Binder variants against a phosphohydrolase from Eubacteriales

Target, a phosphohydrolase from Eubacteriales (possibly one domain of it): MSIAVYSAQQTQQLFDLFSAMTDYYAGDPARINHFVKVHAYARQIGLAEQLDADTLFLLEAAALTHDIGIREAERLYGQCGGKLQERLGPPEAQKMLDSLGFAPDVTERVCFLIAHHHTLDGVDALDWRILLEADFLVNMIEEGMKAEAIQCGREKIFRTRMGLRLMERLTEKKCNS

Starting binder, 63 residues: SRRRRPKTPEELARVNRFLATGEYAALEREFKERFNRNPLEFFDSGPSWKDLLYEEVLRRVFA

Computed backbone of the complex, before any changes:
């Protein structure tokens, strides 16, 4: 079995990051539930793609923090689009990850992923691909996307076997519906 | 840059008041339907439907 195994420090850091993110979005249950679901999908896809432990670790951290820019966007501008999230998120993630003792190279990669999590152009790494897939799996349901939009996202975003399998299960019609 | 600069407290109050209205709810629904009818317009290198909604909110609140 080639499932990634974290160090005690990495395990503690992910626990602390989850706690920090739920504190950060206290009172916003939709936002909390969103990043919890994205994290679960990103982890599952990353394990299925056999990411090494260090890459999976930073991917999990990025999944938990990818929407961290929304609070600042709402505070400063009243609402948030994808480009504003990509601009405002990395400084917030930098501060949180530094305060929790994340290594600088991990923090740098997480901030990169956050800065590009609404960017489909130039995707050249598996961790970036998986984050886009996980976020889309959650958004397609939460935003009520219709079949044509889901198919377009499938073609434009999805490249992993597990990501595609999860999409199929989430969109499969029930026998009696 | 003028549409992208941080809002003053008074400007934020106006935006937040609009976001609580039925007009905003209808506008959000309109943009979601537009995305669902024409998704390729939004997946290529153009703005997301939320980016477009944001710009329209600014126009309605401040124009």
């Amino acid at each position: 079995m080639s499932i990634a195994v974290y160090s005690a420090q990495q395990t503690q850091q992910l626990f602390d990051l989850f706690s920090a993110m739920t504190d950060y979005y206290a009172g916003d249950p939709a936002r909390i539930n969103h990043f919890v679901k994205v994290h679960a999908y990103a982890r599952q896809i990353g394990l299925a793609e056999q990411l090494d432990a260090d890459t999976l670790f930073l991917l999990e951290a990025a999944a938990l923090t990818h929407d961290i820019g929304i609070r600042e966007a709402e505070r400063l501008y009243g609402q948030c689009g994808g480009k504003l999230q990509e601009r405002l998120g990395p400084p917030e993630a930098q501060k949180m990850l530094d305060s929790l003792g994340f290594a600088p190279d991990v923090t740098e990669r997480v901030c990169f992923l956050i800065a590009h999590h609404h960017t489909l152009d130039g995707v050249d790494a598996l961790d970036w691909r998986i984050l886009l897939e996980a976020d889309f799996l959650v958004n397609m349901i939460e935003e009520g996307m219709k079949a044509e939009a889901i198919q377009c996202g499938r073609e434009k975003i999805f490249r992993t076997r597990m990501g595609l399998r999860l999409m199929e299960r989430l969109t499969e019609k029930k026998c009696n519906s | 840059s003028r549409r992208r600069r941080p809002k003053t407290p008074e400007e934020l109050a106006r935006v937040n008041r609009f976001l609580a209205t039925g007009e905003y709810a209808a506008l959000e629904r309109e943009f979601k339907e537009r995305f669902n009818r024409n998704p390729l317009e939004f997946f290529d290198s153009g703005p997301s439907w939320k980016d477009l909604l944001y710009e329209e909110v600014l126009r309605r609140v401040f124009a």

All structures and outcomes described here were computed by models; none was measured in an experiment.

1. The first mutant carried p.Val15Gly in helix 1, p.Phe35Ile in helix 2 and p.Leu40Phe in helix 3. In the starting binder, Val15 packed against the target's Gly78, Phe35 against Met145 and Ala149, and Leu40 against Cys152. The three swaps together were predicted to weaken binding by a large margin, and the starting binder stayed the working design. The model settled on no reliable placement for this mutant, so its new contacts cannot be read. A likely factor is side-chain size, since all three swaps changed the volume of a nonpolar contact.

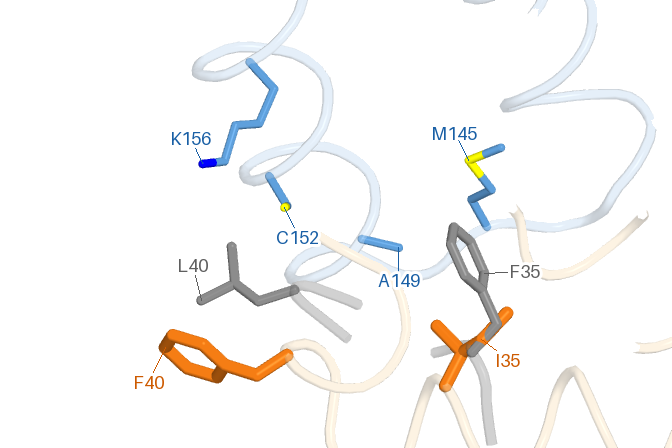
Close-up of p.Leu40Phe and p.Phe35Ile laid onto the earlier design's pose, with old side chains gray, new ones orange and the target's residues, including Met145, Ala149 and Cys152, blue. Throughout, dashed lines are the polar contacts of just the one model drawn; the text follows the consensus of the predictions, so the two can differ.

2. The next mutant combined p.Asn36Thr in helix 2, p.Phe43Tyr in helix 3 and p.Lys50Glu in helix 4. Asn36 had packed on the target's Met145 and Lys146 and hydrogen-bonded to the backbone of Lys146. Phe43 had sat among Phe136, Cys152, Gly153 and Lys156, and Lys50 had formed a salt bridge with Glu143. The mutant underperformed in silico, and the working design was unchanged. Its pose was too uncertain to show what replaced those contacts. Charge offers one plausible reason: Glu50 would face the target's Glu143 with a like charge.

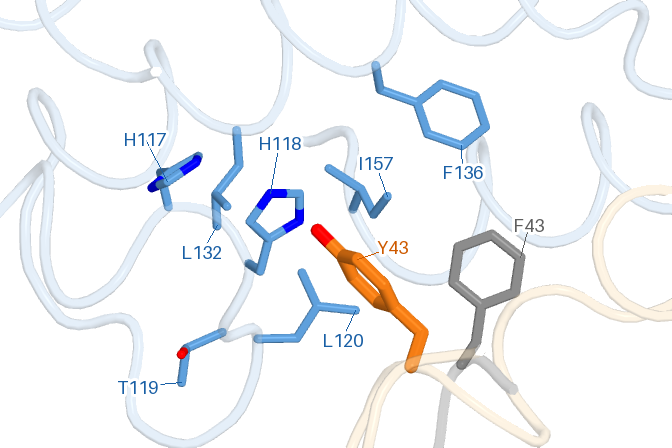
Close-up of p.Phe43Tyr, with the target's Leu120, Phe136 and Ile157 among the residues drawn.

3. Here the swaps were p.Asn16Arg in helix 1, with p.Lys50Gln and p.Leu58Tyr in helix 4. Asn16 had only grazed the target's Gly78, Lys50 held its salt bridge with Glu143, and Leu58 had no steady contact. This mutant was predicted to strengthen binding by a large margin, and all three swaps were carried forward in the new working design. Arg16 now hydrogen-bonded to the backbone of the target's Glu74, and Gln50 to Glu143. Tyr58 hydrogen-bonded to the backbone of Tyr77 and packed on Gln79, while the binder's Tyr54 also reached Gly81. The added polar contacts probably helped, though the share of each swap is unknown.

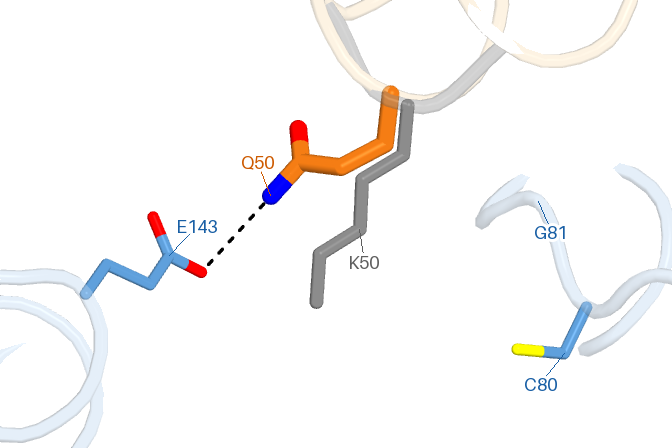
Close-up of p.Lys50Gln, with the target's Cys80, Gly81 and Glu143 drawn.

4. Two loop positions changed next: p.Arg4Asp near the start of the chain and p.Gly46Asn between helices 3 and 4. Arg4 had made a hydrogen bond through its own backbone to the target's Tyr77, and Gly46 had lightly touched Lys83. The mutant outperformed the working design in silico and replaced it, so Asp4 and Asn46 were kept. Asp4 preserved the backbone hydrogen bond, and Asn46 had no steady contact. Elsewhere, the binder's Asp51 gained a hydrogen bond to the backbone of Lys83, and Tyr54 gained a backbone hydrogen bond to Gln79 and packing on Leu84, but lost Gly81. Removing a positive charge near the target's Arg87 may also have helped.

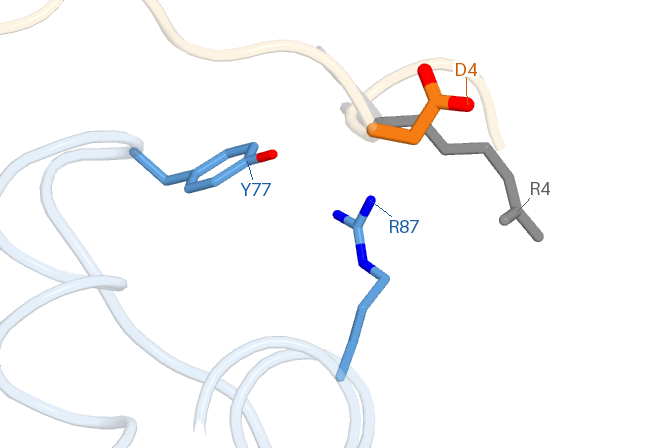
Close-up of p.Arg4Asp, with the target's Tyr77 and Arg87 drawn.

5. This mutant paired p.Lys7Asp in the N-terminal loop with p.Arg16Leu in helix 1. Lys7 had packed on the target's Tyr77 and shared a backbone-to-backbone hydrogen bond with Leu76, while Arg16 hydrogen-bonded to the backbone of Glu74. The pair was predicted to impair binding severely, and the working design stood. Asp7 kept no steady contact and Leu16 only brushed Gly78. Packing by the binder's Pro6 on Leu76 and Val15 on Gly78 also disappeared. Leucine has no polar side-chain group to replace arginine's hydrogen bond, which probably contributed.

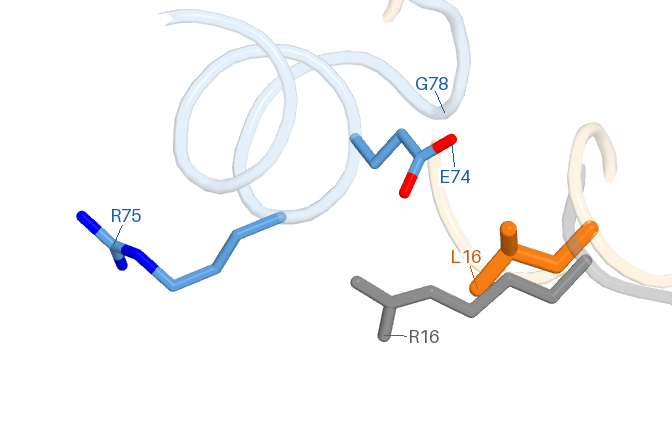
Close-up of p.Arg16Leu, with the target's Glu74, Arg75 and Gly78 drawn.

6. The swaps were p.Leu19Gln in helix 1, p.Leu40Ser in helix 3 and p.Gln50Lys in helix 4. Leu19 had made slight contact with the target's Gly78 and Gln79, Leu40 packed on Cys152, and Gln50 hydrogen-bonded to Glu143. The mutant was predicted to weaken binding, and none of its swaps was retained. Yet Gln19 gained a hydrogen bond to the backbone of Gly78, and Lys50 formed a salt bridge with Glu143. Ser40, by contrast, had only a weak touch on Cys152. Loss of nonpolar bulk there may have outweighed the new polar contacts.

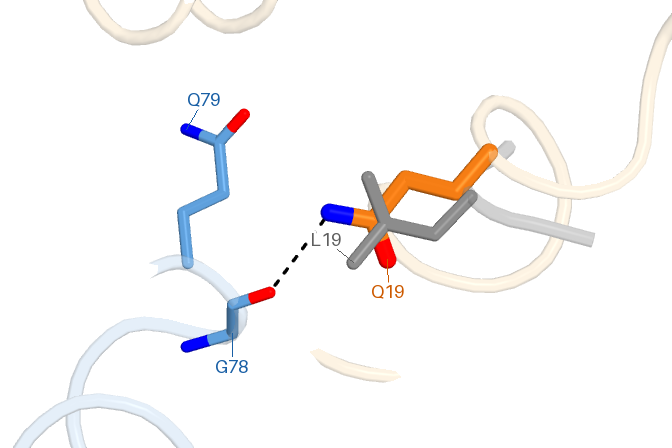
Close-up of p.Leu19Gln, with the target's Gly78 and Gln79 drawn.

7. Next came p.Pro6Asn in the N-terminal loop and p.Val57Leu in helix 4. Pro6 had packed on the target's Leu76 and Tyr77, and Val57 on Gln79. The mutant fell far behind the working design in silico, which therefore did not change. With no dependable pose, the fate of either contact is unknown. Asparagine's polar side chain is probably a poorer match for the nonpolar surface at Leu76 and Tyr77, but the effect of Val57Leu cannot be separated.

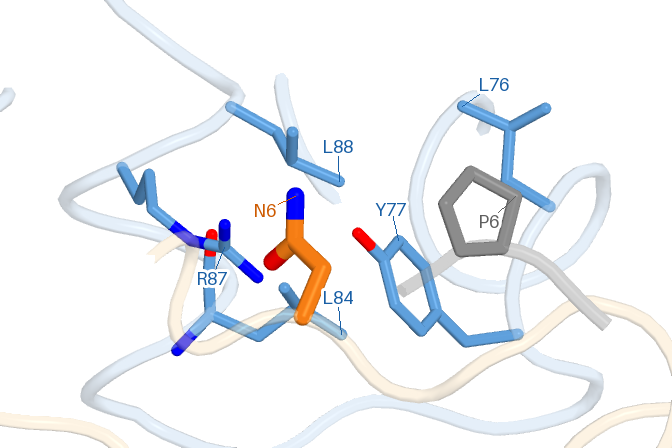
Close-up of p.Pro6Asn laid onto the earlier design's pose, with the target's Leu76, Tyr77 and Arg87 among the residues drawn.

8. Two helix 4 residues were altered together, p.Tyr54Ile and p.Val57Thr. Tyr54 had packed on the target's Gln79, Cys80 and Leu84 and made a backbone hydrogen bond to Gln79; Val57 also packed on Gln79. Binding was predicted to be much weaker, and the working design was kept. Ile54 still met Gln79 and Cys80 but lost Leu84 and the backbone hydrogen bond, while Thr57 stayed on Gln79. The binder's Asp51 also lost its hydrogen bond to the backbone of Lys83. Isoleucine's smaller, non-aromatic side chain probably covers this patch less well.

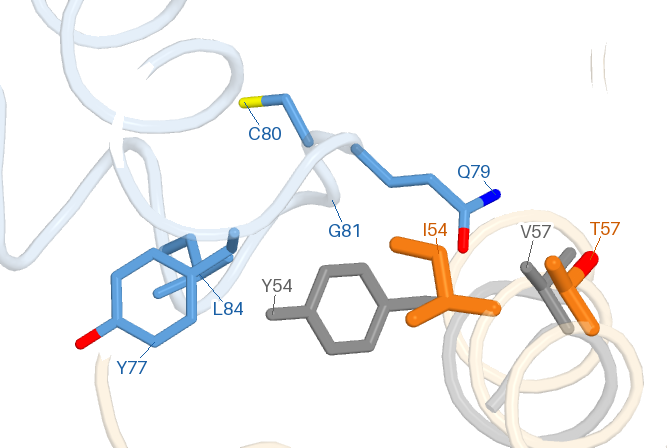
Close-up of p.Tyr54Ile and p.Val57Thr, with the target's Tyr77, Gln79 and Leu84 among the residues drawn.

9. The mutant carried p.Asp4Gln and p.Pro6Phe in the N-terminal loop and p.Val15Thr in helix 1. Asp4 had made a backbone hydrogen bond to the target's Tyr77, Pro6 packed on Leu76 and Tyr77, and Val15 packed on Gly78. It underperformed by a wide margin in silico, leaving the working design in place. Gln4 only skimmed Tyr77 and Arg87, whereas Phe6 and Thr15 kept their predecessors' partners. The binder's Lys7 gained a hydrogen bond to the backbone of Tyr77, but Tyr54 lost its own to Gln79. Loss of the negative charge near Arg87 may have contributed; the contacts do not fully explain so large a drop.

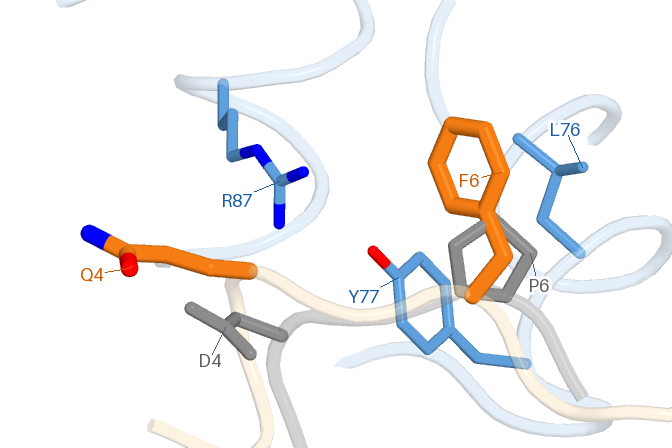
Close-up of p.Pro6Phe and p.Asp4Gln, with the target's Leu76, Tyr77 and Arg87 drawn.

10. This mutant joined p.Arg16Asn in helix 1 to p.Trp49Tyr in helix 4. Arg16 had hydrogen-bonded to the backbone of the target's Glu74, and Trp49 had barely met Glu143. The result was a large predicted loss of binding, with no change to the working design. Tyr49 gained a hydrogen bond to Glu143, but Asn16 had no steady contact. Tyr54's backbone hydrogen bond to Gln79, its packing on Leu84, and Val57's packing on Gln79 were also gone. Asparagine is probably too short to replace arginine's reach.

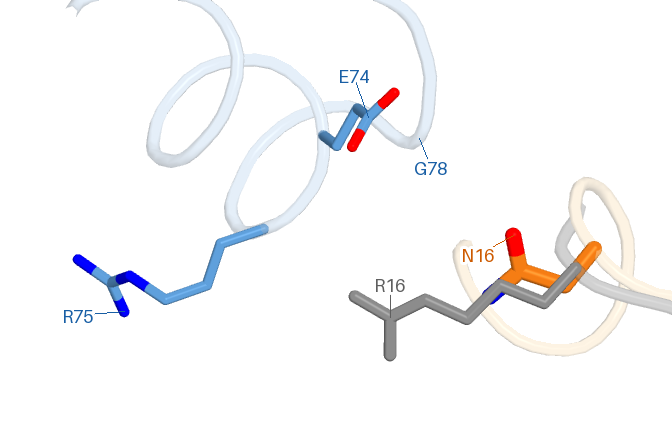
Close-up of p.Arg16Asn, with the target's Glu74, Arg75 and Gly78 drawn.

11. The swaps were p.Asp4Asn and p.Arg5Trp in the N-terminal loop and p.Asp44Gly in helix 3. Asp4 had its backbone hydrogen bond to the target's Tyr77, Arg5 lightly touched Tyr77, and Asp44 formed a salt bridge with Lys156. The mutant was predicted to bind far more weakly, so the working design remained. Trp5 packed on Tyr77, but Asn4 had no steady contact and Gly44 only grazed His118 and Leu120. Pro6 lost Leu76, and Lys7 lost its contacts with Leu76 and Tyr77. Glycine cannot replace aspartate's charge opposite Lys156, a likely part of the loss.

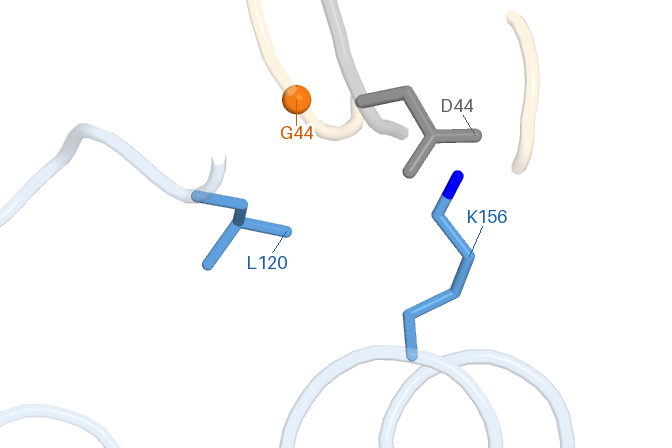
Close-up of p.Asp44Gly, with the target's Leu120 and Lys156 drawn.

12. In this mutant, p.Arg5Ser in the N-terminal loop accompanied p.Asp51Arg in helix 4. Arg5 had made a marginal contact with the target's Tyr77. Asp51 had hydrogen-bonded to the backbone of Gly82 and Lys83 and packed on Lys83. Together the swaps were predicted to impair binding greatly, and the working design was not replaced. The model gave no trustworthy pose from which to read new contacts. Charge repulsion between Arg51 and the target's Lys83 is a plausible reason.

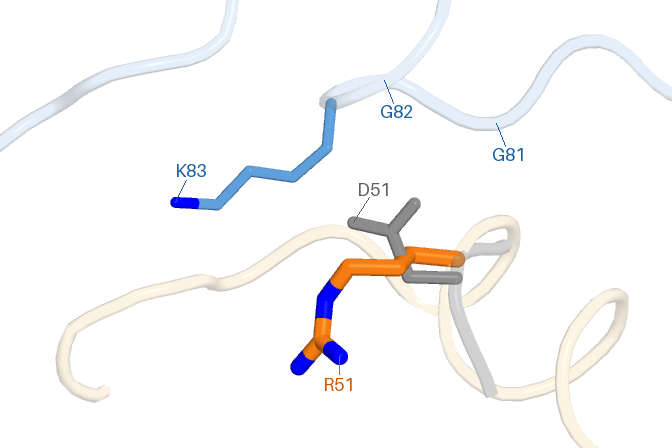
Close-up of p.Asp51Arg, with the target's Gly81, Gly82 and Lys83 drawn.

13. The pair tested here was p.Lys32Gln in helix 2 and p.Tyr54Trp in helix 4. Lys32 had only slight contact with the target's Glu143. Tyr54 packed on Gln79, Cys80 and Leu84 and made its backbone hydrogen bond to Gln79. The mutant underperformed in silico, and the working design persisted. Gln32 touched Glu143 as lightly as before, while Trp54 lost both Leu84 and the backbone hydrogen bond. Asp51's hydrogen bond to the backbone of Lys83 and Val57's packing on Gln79 went too. Tryptophan's extra bulk may fit this patch poorly, despite its aromatic character.

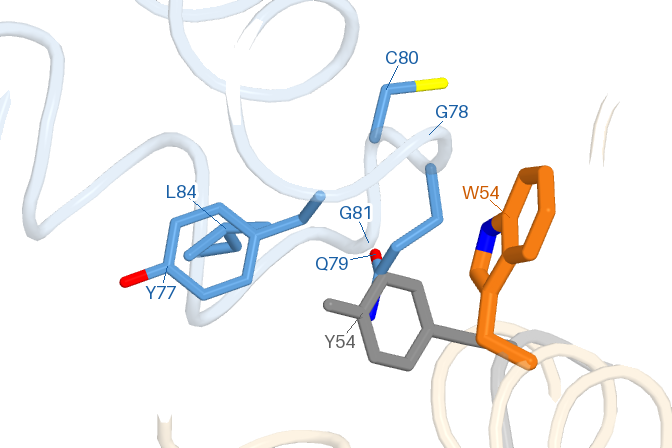
Close-up of p.Tyr54Trp, with the target's Tyr77, Gln79 and Leu84 among the residues drawn.

14. Lys32 changed again, now as p.Lys32Glu, alongside p.Tyr58Arg in helix 4. Lys32 had its faint contact with the target's Glu143, while Tyr58 hydrogen-bonded to the backbone of Tyr77 and packed on Gln79. Predicted binding dropped sharply, and the working design was left as it was. No confident arrangement emerged for the mutant. Glu32 would bring a like charge towards Glu143, one possible cause, but the loss of Tyr58 cannot be ruled out.

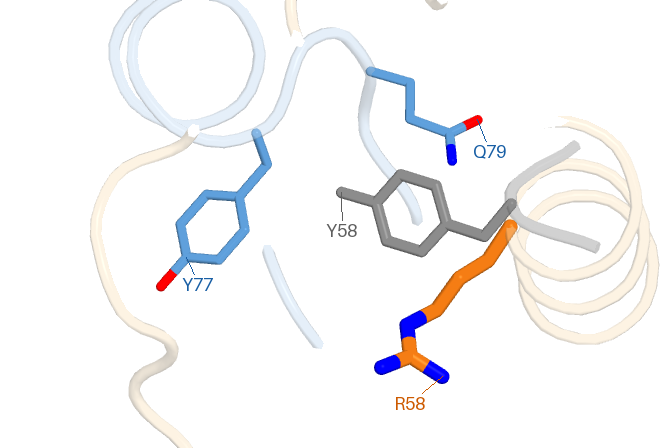
Close-up of p.Tyr58Arg laid onto the earlier design's pose, with the target's Tyr77 and Gln79 drawn.

15. Two neighbors in the loop before helix 4 were exchanged, p.Pro47Leu and p.Ser48Thr. Neither Pro47 nor Ser48 had a steady contact with the target. The mutant was predicted to improve binding and became the working design, carrying both swaps forward. Leu47 packed on the target's Lys83, and Thr48 packed on His118 and hydrogen-bonded to the backbone of Gly82. The binder's Asn46 gained a backbone hydrogen bond to Lys83 and packing on Thr119, and Leu40 reached Lys156. Pro39 lost Glu148 and Gln50 lost Glu143. The new contacts around the loop probably outweighed those losses.

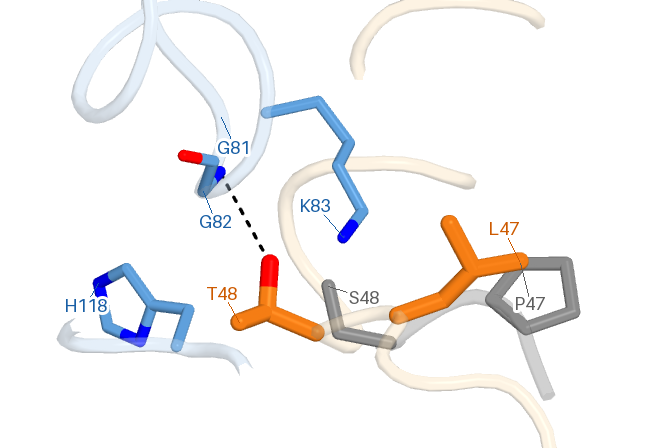
Close-up of p.Ser48Thr and p.Pro47Leu, with the target's Gly81, Gly82, Lys83 and His118 drawn.

16. The swaps were p.Arg3Thr in the N-terminal loop and p.Leu53Trp in helix 4. Arg3 had weakly touched the target's Tyr77, and Leu53 had weakly touched Gln79. The mutant was predicted to weaken binding, and the working design held. Neither new residue had a steady contact. Tyr58 regained its hydrogen bond to the backbone of Tyr77 and its packing on Gln79, but Asp4 and Tyr54 lost their backbone hydrogen bonds, and Tyr54 left Tyr77. Tryptophan's greater size may have disturbed helix 4, though the contacts cannot settle this.

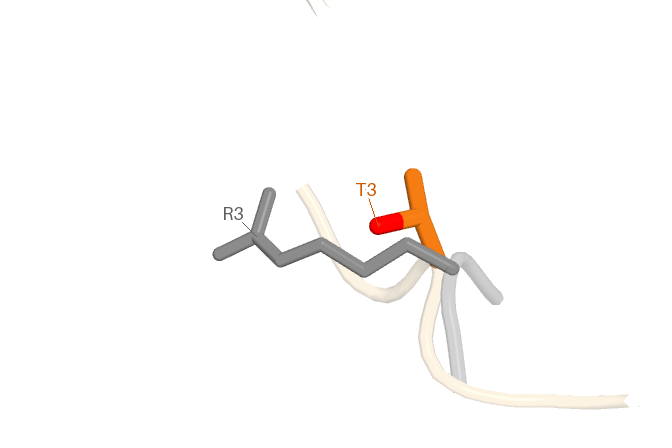
Close-up of p.Arg3Thr, where no target residue is close enough to be drawn.

17. This mutant paired p.Leu12Phe in helix 1 with p.Tyr54Glu in helix 4. Leu12 had packed on the target's Tyr77. Tyr54 packed on Tyr77, Gln79, Cys80 and Leu84, with a backbone hydrogen bond to Gln79. Binding was predicted to be far weaker, and the working design was retained. Phe12 spread over Arg75, Leu76, Tyr77 and Gly78. Glu54 kept the backbone hydrogen bond and gained one to the backbone of Gly81, but lost Tyr77 and Cys80. Asp4, Pro6 and Lys7 also lost contacts. Replacing an aromatic ring with a charged group probably suited this patch badly.

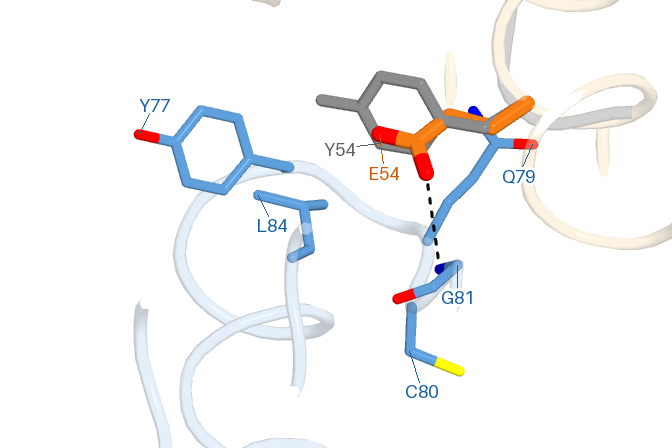
Close-up of p.Tyr54Glu, with the target's Tyr77, Gln79, Cys80 and Leu84 among the residues drawn.

18. The mutant combined p.Leu40Gly and p.Phe43Met in helix 3 with p.Leu53Trp in helix 4. Leu40 had packed on the target's Cys152 and Lys156, and Phe43 on Leu120, Phe136, Cys152, Gly153 and Lys156. Leu53 only touched Gln79. The mutant underperformed in silico, and the working design was unchanged. Met43 kept every partner of Phe43, but Gly40 barely reached Cys152 and Trp53 had no steady contact. Tyr54 lost Tyr77, Leu84 and its backbone hydrogen bond. Glycine's missing side chain is a probable contributor.

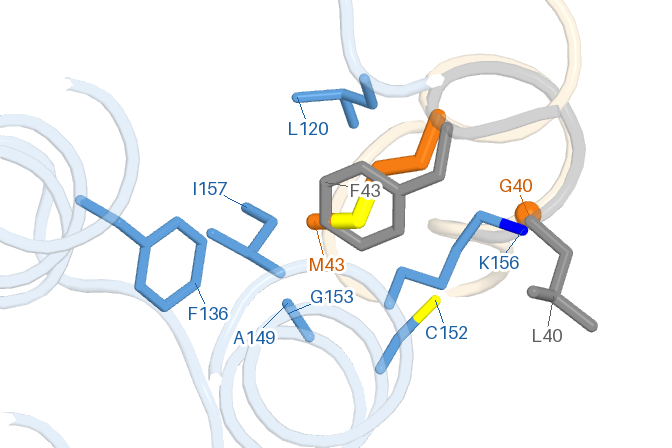
Close-up of p.Phe43Met and p.Leu40Gly, with the target's Leu120, Phe136, Cys152 and Lys156 among the residues drawn.

The best design overall was the mutant from paragraph 15, predicted to bind far better than the starting binder. It carries Asp4, Arg16, Asn46, Leu47, Thr48, Gln50 and Tyr58.

Final design: SRRDRPKTPEELARVRRFLATGEYAALEREFKERFNRNPLEFFDSNLTWQDLLYEEVYRRVFA

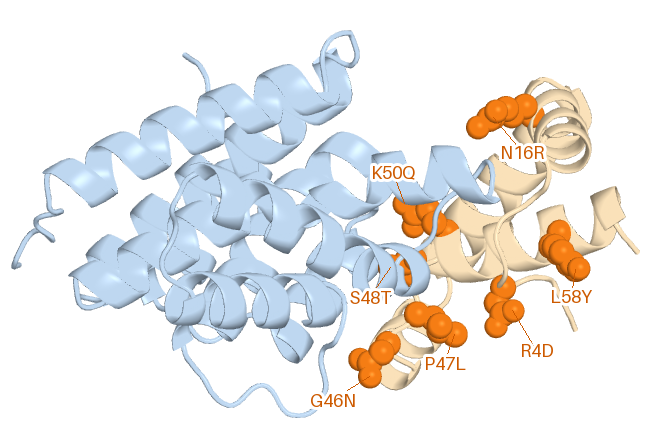
The whole final complex, with the target pale blue, the binder pale orange and the side chains that differ from the start shown as orange spheres.

What this target wants from a binder, as far as the predictions show, is a nonpolar core ringed by well-placed polar contacts. Every mutant combined swaps, so these lessons concern positions, not proven single effects.

In helix 3, the predictions favor Leu40 and Phe43 against the target's Cys152 and Lys156, with Phe43 also reaching Phe136. Phe, Ser and Gly at 40, and Tyr and Met at 43, all appeared in weaker mutants. Asp44 suits Lys156 by charge.

In helix 4, Tyr54 is the favored aromatic residue for the patch formed by Tyr77, Gln79, Cys80 and Leu84; Ile, Trp and Glu all came with losses. Asp51 belongs beside the backbone of Gly82 and Lys83, where a positive side chain is best avoided. Leu53 is better not enlarged to Trp.

In helix 1, position 16 favors a long, polar arginine that can reach the backbone of Glu74; Leu and Asn did not replace it. In the N-terminal loop, Asp4 fared better than Arg, Gln or Asn, and Pro6 and Lys7 are best left alone. The loop before helix 4 favors Asn46, Leu47 and Thr48, which sit near Lys83, Thr119 and His118.

Near the target's Glu143, acidic residues at 32 or 50 are poor choices. Gln50 is preferred, though Lys50 made a salt bridge in a weaker mutant, a reminder that one added contact does not guarantee stronger predicted binding.